Mutations in a minibinder against a Maribacter litopenaei glucosidase-domain protein

The target was an alpha-1,6-glucosidase domain-containing protein from Maribacter litopenaei, and the sequence used may represent one domain of it. The site combined helices, strands and neighboring loops.

Target sequence: MDWNLKNDNEGVYQYYKNLISLRKRHPAFSMSNAENVTKNLNFQIVEDGLISFTLENNANNDSWEEILIIYNAKKESYRYPLPDTHKLAVFKDDFDFDGSKIIKDYIDVPPISMLIAFKS

Starting design, a 90-residue minibinder: MSEEEEIKEYAKEILEAQDRLLDLMMERIEKRKTFTEEKKEKIVETLRSFRDYFREAIEGDDEEYFKPLKAHAAFYVLLAALGPDEDEDQ

The two are predicted to dock like this:
Amino acid sequence: MDWNLKNDNEGVYQYYKNLISLRKRHPAFSMSNAENVTKNLNFQIVEDGLISFTLENNANNDSWEEILIIYNAKKESYRYPLPDTHKLAVFKDDFDFDGSKIIKDYIDVPPISMLIAFKS
Amino acid sequence: MSEEEEIKEYAKEILEAQDRLLDLMMERIEKRKTFTEEKKEKIVETLRSFRDYFREAIEGDDEEYFKPLKAHAAFYVLLAALGPDEDEDQ
């Protein structure tokens, strides 16, 4: 199978741009005060190859009440249980800041990937 | 110059930038006073795994290794939001 380096690199560039846009739109990702970080950032899972944490309490006056970030560095999919209904903001190459994709009960986190979900 | 050659050179520059950023992130994680040593170790190893997968993609022909570049990039952007550790003002 021939691999198209141009398309993959363009996709990475757009992904970076979208992540920068997310950070600019959501001050929860730009907390400048250690007390606020300690109060609002909570790690949920910290295991070999698997990290999840939440930014909570409308962190840094963010319009999103809670943000869930999951990193799966394993080569296997991981089924992450969801205690509440969430909306997908970042999943694979899709960015959706309006929350049109609703998830509940669980979400399968692909291998070697990350996702961002939120409650508003 | 061919577009393929430009793209490969660009990816190499991204890898080098990510290595420098990974070093900075690991330093911030290691100095964070509110993390246990076990938590620091797990986070650093996870970051290293993403970097290693991306390096393998640059050196090999496995298209799936570009996926860890995206996950690593997202972690860098979001980890910057962690801010400084708690100040020692006592």

The target's helices supplied Val12, Tyr15, Tyr16 and Leu19 to the site, and its strands supplied Phe43, Val46, Ile51, Tyr71 and Ile112. All structures and binding effects described here were computed rather than measured. Every mutation was in the binder, and each mutant was made from the running best and compared with it.

The first mutant combined p.Lys42Tyr and p.Ala71Ser. Binder Lys42, in helix 2, lay against target Val46 and Glu47 and formed a salt bridge with Asp48, while binder Ala71, in helix 3, touched target Ser113. Relative to the running best, the pair weakened the predicted association. No reliable bound arrangement emerged, so neither the lost positive charge nor the added serine hydroxyl could be singled out.

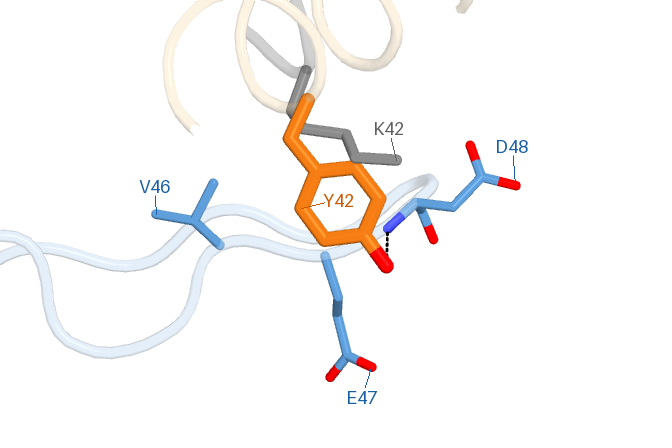
Binder p.Lys42Tyr beside target Val46, Glu47 and Asp48, with the old side chain gray, the new one orange and target residues blue. Throughout, dashed lines are the polar contacts of just the one model drawn; the text goes by what most predictions agree on, which may be fewer bonds.

The mutation p.Phe66Ile replaced a helix 3 ring that rested on target Asp8. It tended to worsen modelled binding, and the binder could not be placed with confidence. A shorter, branched side chain may have been a poor substitute for the broad aromatic surface.

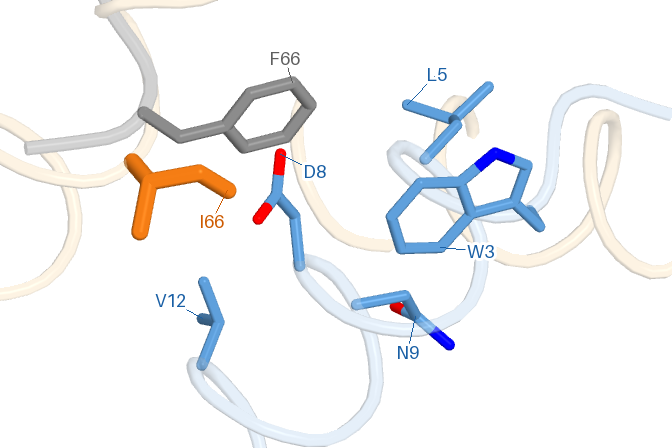
Binder p.Phe66Ile with target Trp3, Leu5, Asp8, Asn9 and Val12.

Next, p.Phe66Val was paired with p.Lys70Met. Binder Phe66 touched target Asp8, and binder Lys70 lay along target Val12 and Tyr15 while forming a salt bridge with Asp93. The prediction was reduced binding, with no dependable model of the complex. Valine lacks the ring and methionine the charge, and either loss could have contributed.

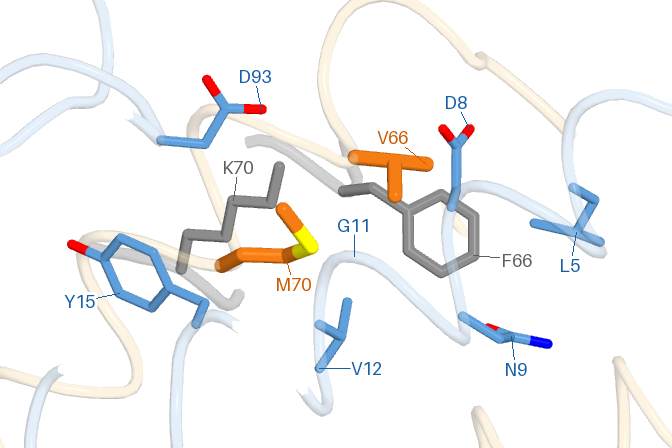
Binder p.Lys70Met and p.Phe66Val with target residues including Asp8, Val12, Tyr15 and Asp93.

The mutation p.Ala81Leu enlarged a helix 3 residue whose backbone was hydrogen-bonded to that of target Phe29. Relative to the running best, it did not appreciably alter the computed association and was not kept. Leucine reached target Phe29, Phe53 and Leu55, but the backbone bond was absent, suggesting that one interaction had been traded for another.

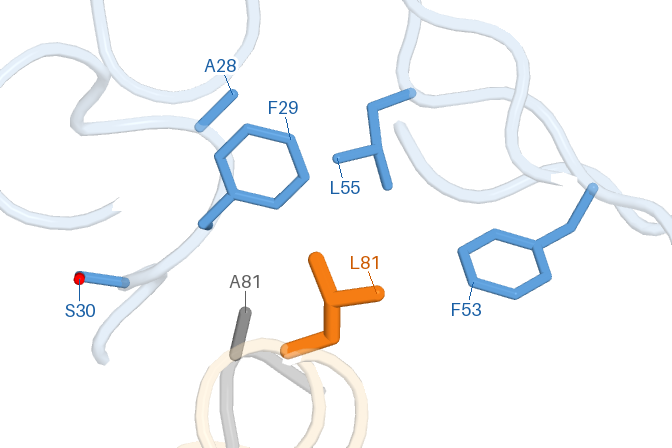
Binder p.Ala81Leu with target residues including Phe29, Phe53 and Leu55.

Another mutant carried p.Lys42Met and p.Leu78Phe. Binder Lys42 contacted target Val46, Glu47 and Asp48, whereas binder Leu78, in helix 3, only grazed target Tyr71. The pair tended to leave predicted binding alone, and the starting design remained the running best. Methionine met the same three residues without a salt bridge, and phenylalanine lay against target Phe43, Phe53 and Tyr71. The salt bridge may have been dispensable, or the aromatic packing may have offset its loss.

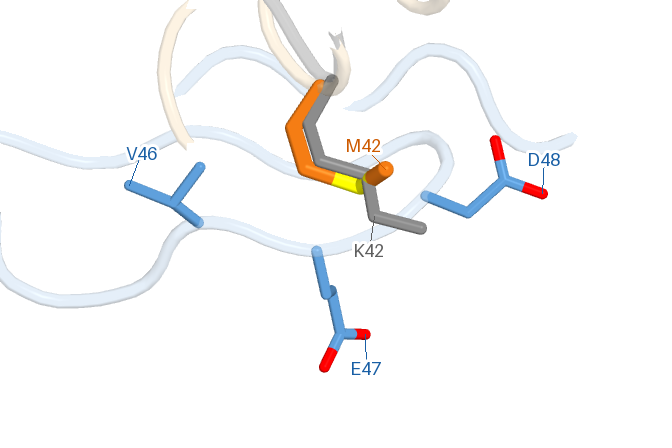
Binder p.Lys42Met with target Val46, Glu47 and Asp48.

In helix 1, p.Tyr10Phe removed the hydroxyl from a ring in marginal contact with target Tyr13. The prediction was enhanced binding, and this mutant became the running best. The new ring only brushed target Asn9, so its contacts did not explain the gain.

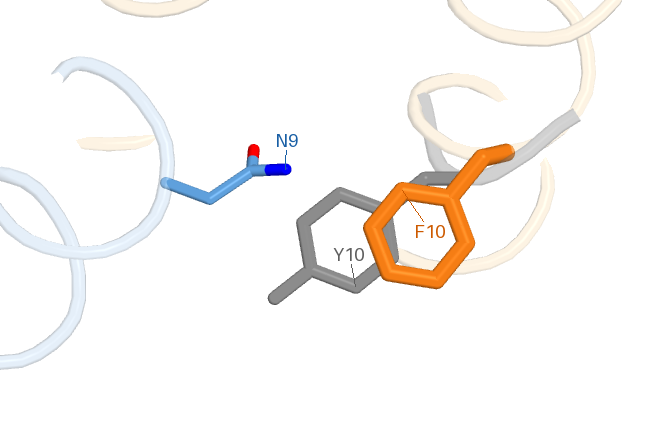
Binder p.Tyr10Phe near target Asn9, with the old binder laid onto the new pose.

The mutation p.Ile43Lys changed a helix 2 residue that sat against target Phe43. Relative to the running best, it greatly weakened the predicted association, and no trustworthy pose was found. A likely reason was the cost of drawing a charged group out of water and onto a hydrophobic strand surface.

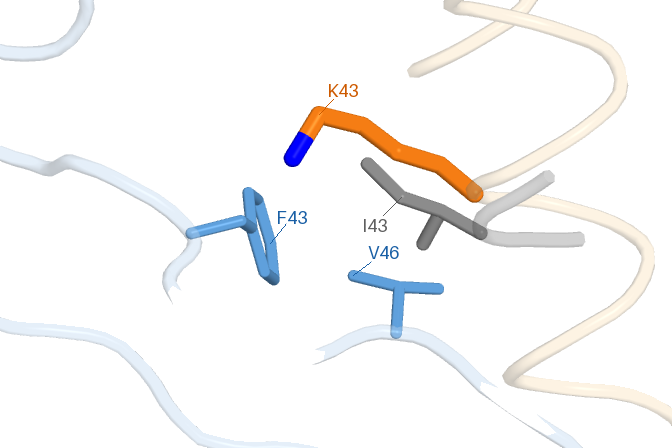
Binder p.Ile43Lys with target Phe43 and Val46, the mutant laid onto the earlier design's pose.

Further along helix 2, p.Tyr53Thr replaced a residue that by then scarcely reached target Ala73. It tended to worsen computed binding and was dropped. Threonine did make contact with target Ile112, leaving the decline without an evident explanation.

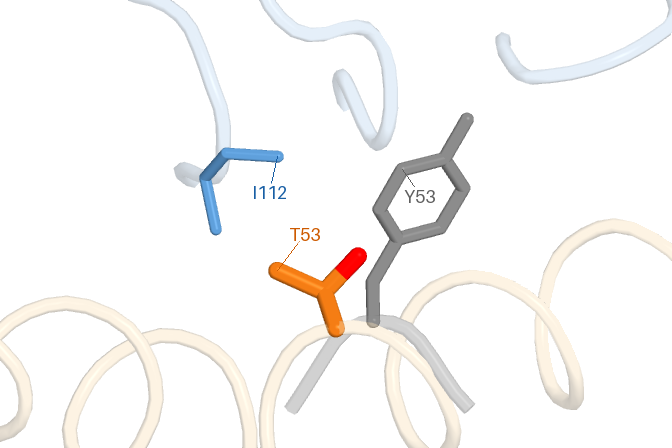
Binder p.Tyr53Thr near target Ile112, with the old binder laid onto the new pose.

The mutations p.Phe50Met and p.Val77Ile came together. Binder Phe50, in helix 2, touched target Tyr71 and Ala73, and binder Val77, in helix 3, touched target Phe29 and Ile116. Binding was predicted to be enhanced, and both were carried forward. Methionine kept the old partners and added target Gly49, Leu50 and Ile51, while isoleucine met target Leu19 and Phe29. Elsewhere, binder Arg32 and Leu47 gained contacts with target Val37 and Ile51, respectively. Flexible methionine may have followed the surface better than a rigid ring, and isoleucine may have filled more hydrophobic space, but their effects were not separated.

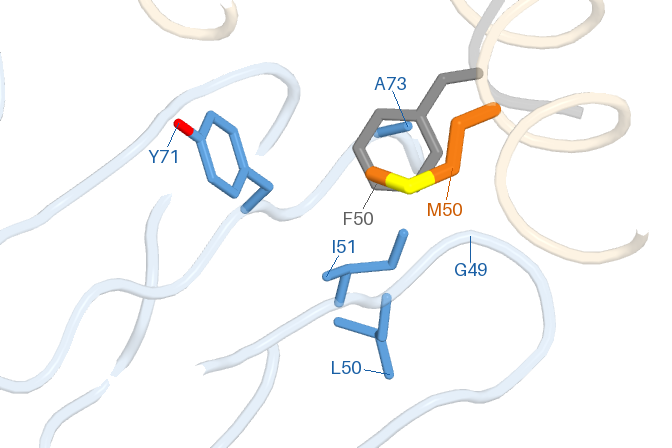
Binder p.Phe50Met with target Gly49, Leu50, Ile51, Tyr71 and Ala73.

In the next mutant, p.Phe66Val accompanied p.Ala81Ile. Binder Phe66 rested on target Asp8, and binder Ala81 now lay against target Phe53 and Leu55. Relative to the running best, the pair greatly weakened the modelled association. Valine touched target Asp8 and Val12, and isoleucine touched target Phe29 and Leu55. Binder Thr34 lost its hydrogen bond to target Thr38, binder Tyr53 left target Asp48, and binder Tyr76 exchanged packing on target Arg23 for Tyr16. These scattered changes suggested a shift in how the binder sat, which either mutation could have caused.

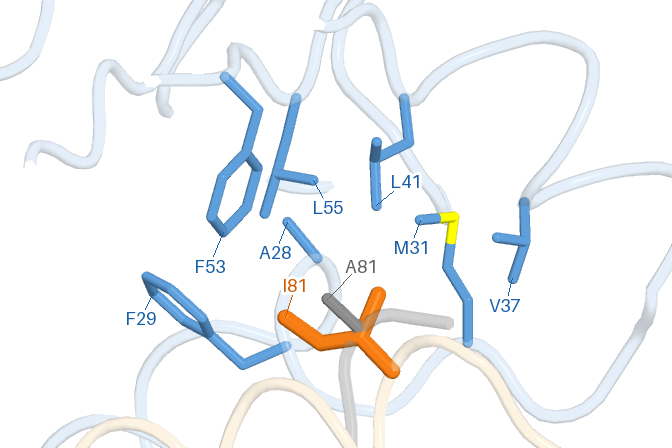
Binder p.Ala81Ile with target residues including Phe29, Phe53 and Leu55.

The pair p.Ile14Lys and p.Ile43Val followed. Binder Ile14, in helix 1, grazed target Tyr16, and binder Ile43 lay on target Phe43 and Val46. The combination tended to improve predicted binding and became the running best. Lysine only skimmed target Asn9, and valine kept both hydrophobic partners. Binder Lys67 gained a hydrogen bond to the backbone of target Pro111, and binder Tyr76 and Ile77 reached target Tyr16 and Ile69, respectively. Binder Ser49 and Pro84 lost their respective contacts with target Asp48 and Ser32. A smaller, still nonpolar residue at binder position 43 may have let the helices settle differently, although the lysine could equally have contributed.

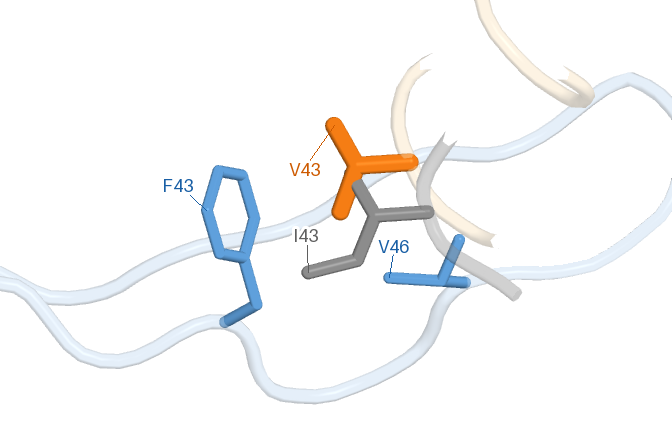
Binder p.Ile43Val with target Phe43 and Val46.

The mutation p.Lys39Glu reversed the charge of a helix 2 residue lying against target Phe43. The prediction was essentially no effect on binding, and lysine was retained. Glutamate made the same contact, and binder Asp89 gained a hydrogen bond to the backbone of target Ala34. Packing here probably relied on the methylene groups that both side chains share.

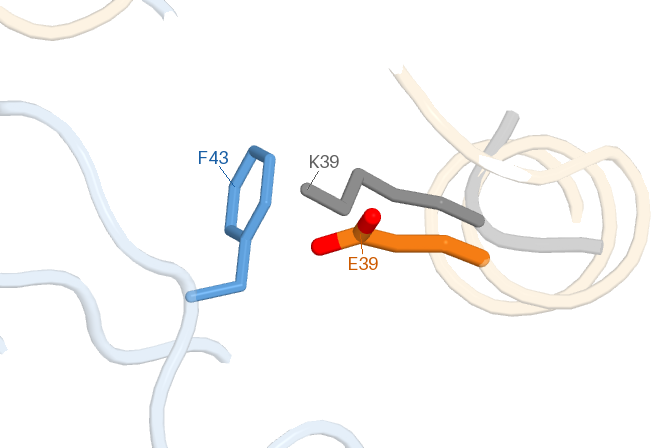
Binder p.Lys39Glu beside target Phe43.

Another mutant joined p.Glu64Tyr with p.Leu69Ala. Binder Glu64, in a loop, had no stable partner, while binder Leu69, in helix 3, touched target Val12. Relative to the running best, the pair weakened the computed association. Tyrosine reached target Lys75 and Ile112, and alanine still touched target Val12. Despite some gains elsewhere, binder Lys67 lost its bond to target Pro111, and binder Tyr76 and Ile77 lost target Leu19 and Ile69, respectively. The new loop contacts may not have compensated for disturbed packing along helix 3.

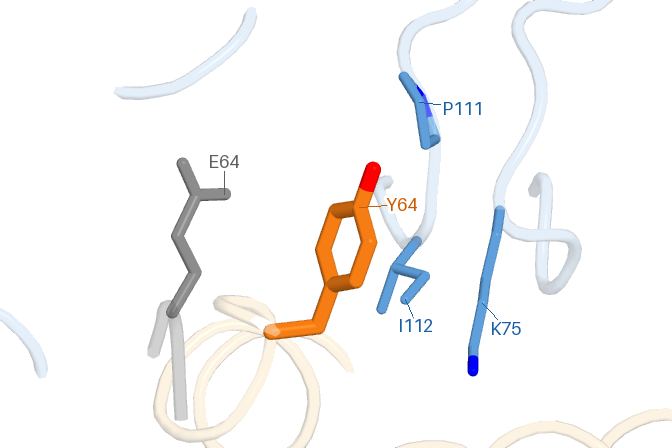
Binder p.Glu64Tyr with target Lys75, Pro111 and Ile112.

The mutation p.Glu6Gln neutralized a helix 1 residue with no persistent target contact. It tended to leave modelled binding alone and was not adopted. Glutamine likewise found no steady partner, consistent with a position outside the interface.

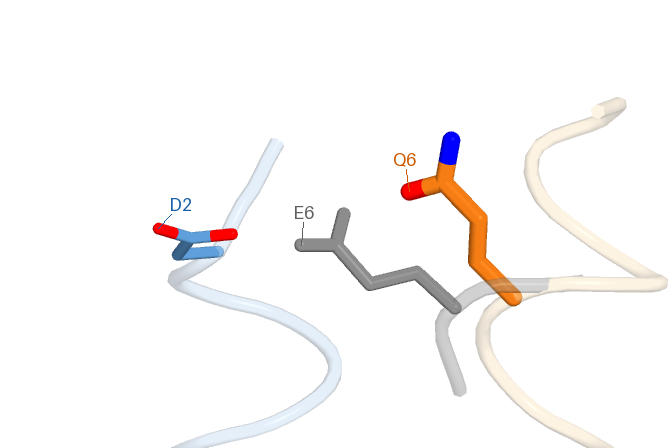
Binder p.Glu6Gln with target Asp2.

Then p.Glu6Gln was combined with p.Asp85Ala, in a loop, and neither original residue had a lasting hold on the target. Predicted binding was about the same, and the running best stood. Neither replacement engaged the target. Binder Gln18 gained a hydrogen bond to target Tyr16 and binder Leu82 met target Leu41, while binder Tyr76 left target Tyr16 and binder Ala81 lost its backbone bond to target Phe29. These changes may have cancelled out.

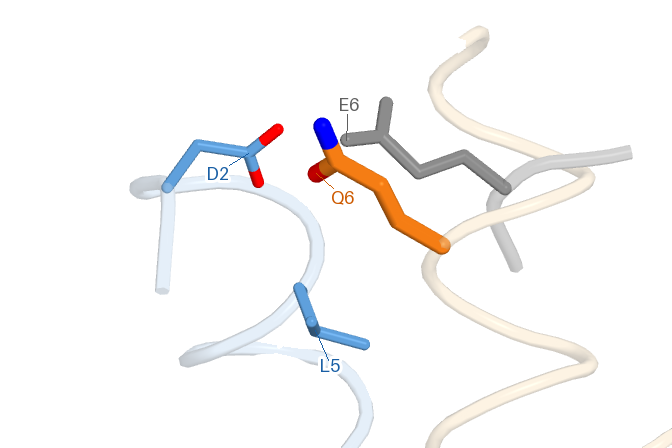
Binder p.Glu6Gln with target Asp2 and Leu5.

The mutation p.Glu88Pro altered a loop residue near the binder's C terminus that had no regular target contact. Relative to the running best, it left the expected association much as it was and was not kept. Proline also stayed clear of the target, so its backbone constraint probably mattered little.

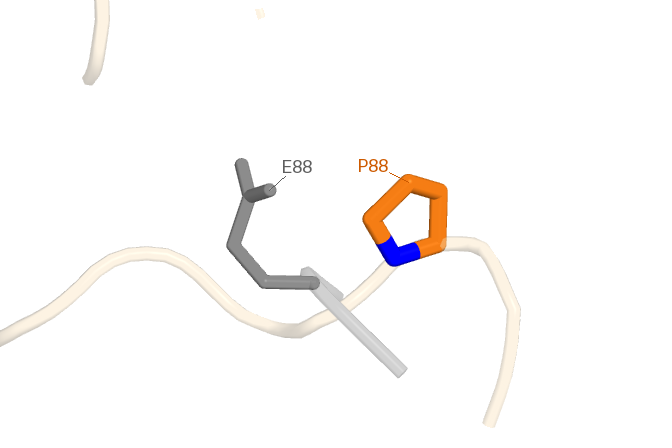
Binder p.Glu88Pro, with no target residue close enough to be drawn.

The mutations p.Thr34Lys and p.Ala81Ile were made together. Binder Thr34, in a loop, touched and hydrogen-bonded to target Thr38. Binder Ala81 bonded to the backbone of target Phe29 and nestled against that residue, Phe53 and Leu55. The pair worsened predicted binding by a wide margin. Both replacements kept the packing partners but lost the hydrogen bonds, and binder Tyr76 lost target Leu19, Ile20 and its bond to Arg23. Since leucine had been tolerated at binder position 81 earlier, isoleucine's branching near the backbone was a more plausible liability than its size, though it was never tested alone.

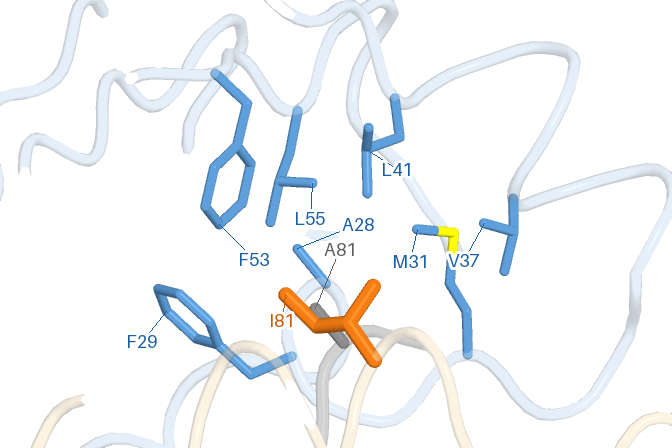
Binder p.Ala81Ile with target residues including Phe29, Val37, Leu41, Phe53 and Leu55.

A further mutant carried p.Thr34Ile and p.Ala74Val. Binder Thr34 hydrogen-bonded to target Thr38, while binder Ala74, in helix 3, sat among target Tyr15, Tyr71 and Met114, its backbone bonded to Tyr71. The prediction was sharply reduced binding. Isoleucine touched target Thr38 without bonding to it, and valine kept target Tyr71 and Met114 but lost Tyr15 and the hydrogen bond. Binder Leu69 and Ala73 gained backbone bonds to target Tyr16, while binder Thr46, Phe54 and Lys67 lost target Ile51, Ala73 and Pro111, respectively. Valine may have wedged helix 3 out of place, but the lost loop bond could also have mattered.

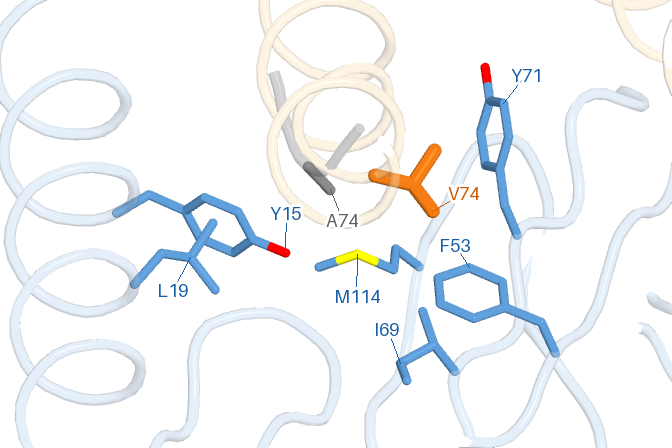
Binder p.Ala74Val with target residues including Tyr15, Tyr71 and Met114.

The best design overall carried p.Tyr10Phe, p.Ile14Lys, p.Ile43Val, p.Phe50Met and p.Val77Ile. It was predicted to bind far better than the starting design, and its interface was modelled with confidence.

Final design: MSEEEEIKEFAKEKLEAQDRLLDLMMERIEKRKTFTEEKKEKVVETLRSMRDYFREAIEGDDEEYFKPLKAHAAFYILLAALGPDEDEDQ

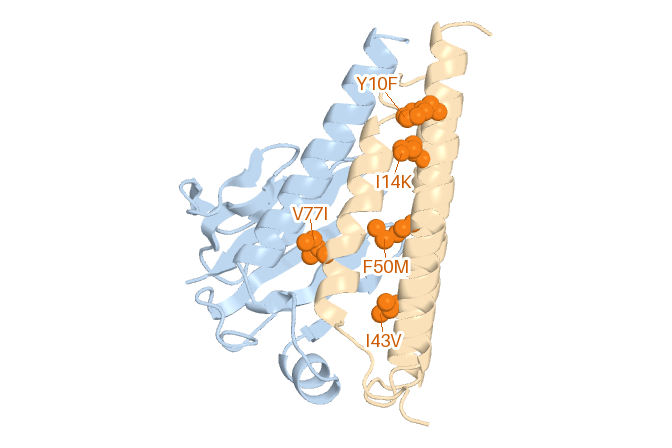
The whole final complex, with the target pale blue, the binder pale orange and side chains that differ from the start as orange spheres.

Taken together, the predictions favored a largely hydrophobic interface carried by binder helices 2 and 3. On helix 2, they favored a compact nonpolar residue at position 43 against target Phe43 and Val46, methionine at position 50 across target Ile51 and Tyr71, and tyrosine at position 53, which in the final model hydrogen-bonded to target Asp48. On helix 3, they favored an aromatic ring at position 66, alanine at position 74, and isoleucine at position 77 against target Leu19, Phe29 and Ile69, while position 81 accepted alanine or leucine. Polar links ran from binder Thr34, Lys67, Lys70 and Tyr76 to target Thr38, Pro111, Asp93 and Arg23, respectively. Phenylalanine was preferred to tyrosine at binder position 10 for no clear structural reason, and the charge changes at binder positions 6, 39, 85 and 88 made little difference.

The predictions disfavored lysine at binder position 43 and replacement of the rings at positions 53 and 66 with smaller branched side chains. On the less certain evidence of paired mutations, they also argued against beta-branched residues at binder positions 74 and 81 and against giving up the hydrogen-bonding threonine at position 34.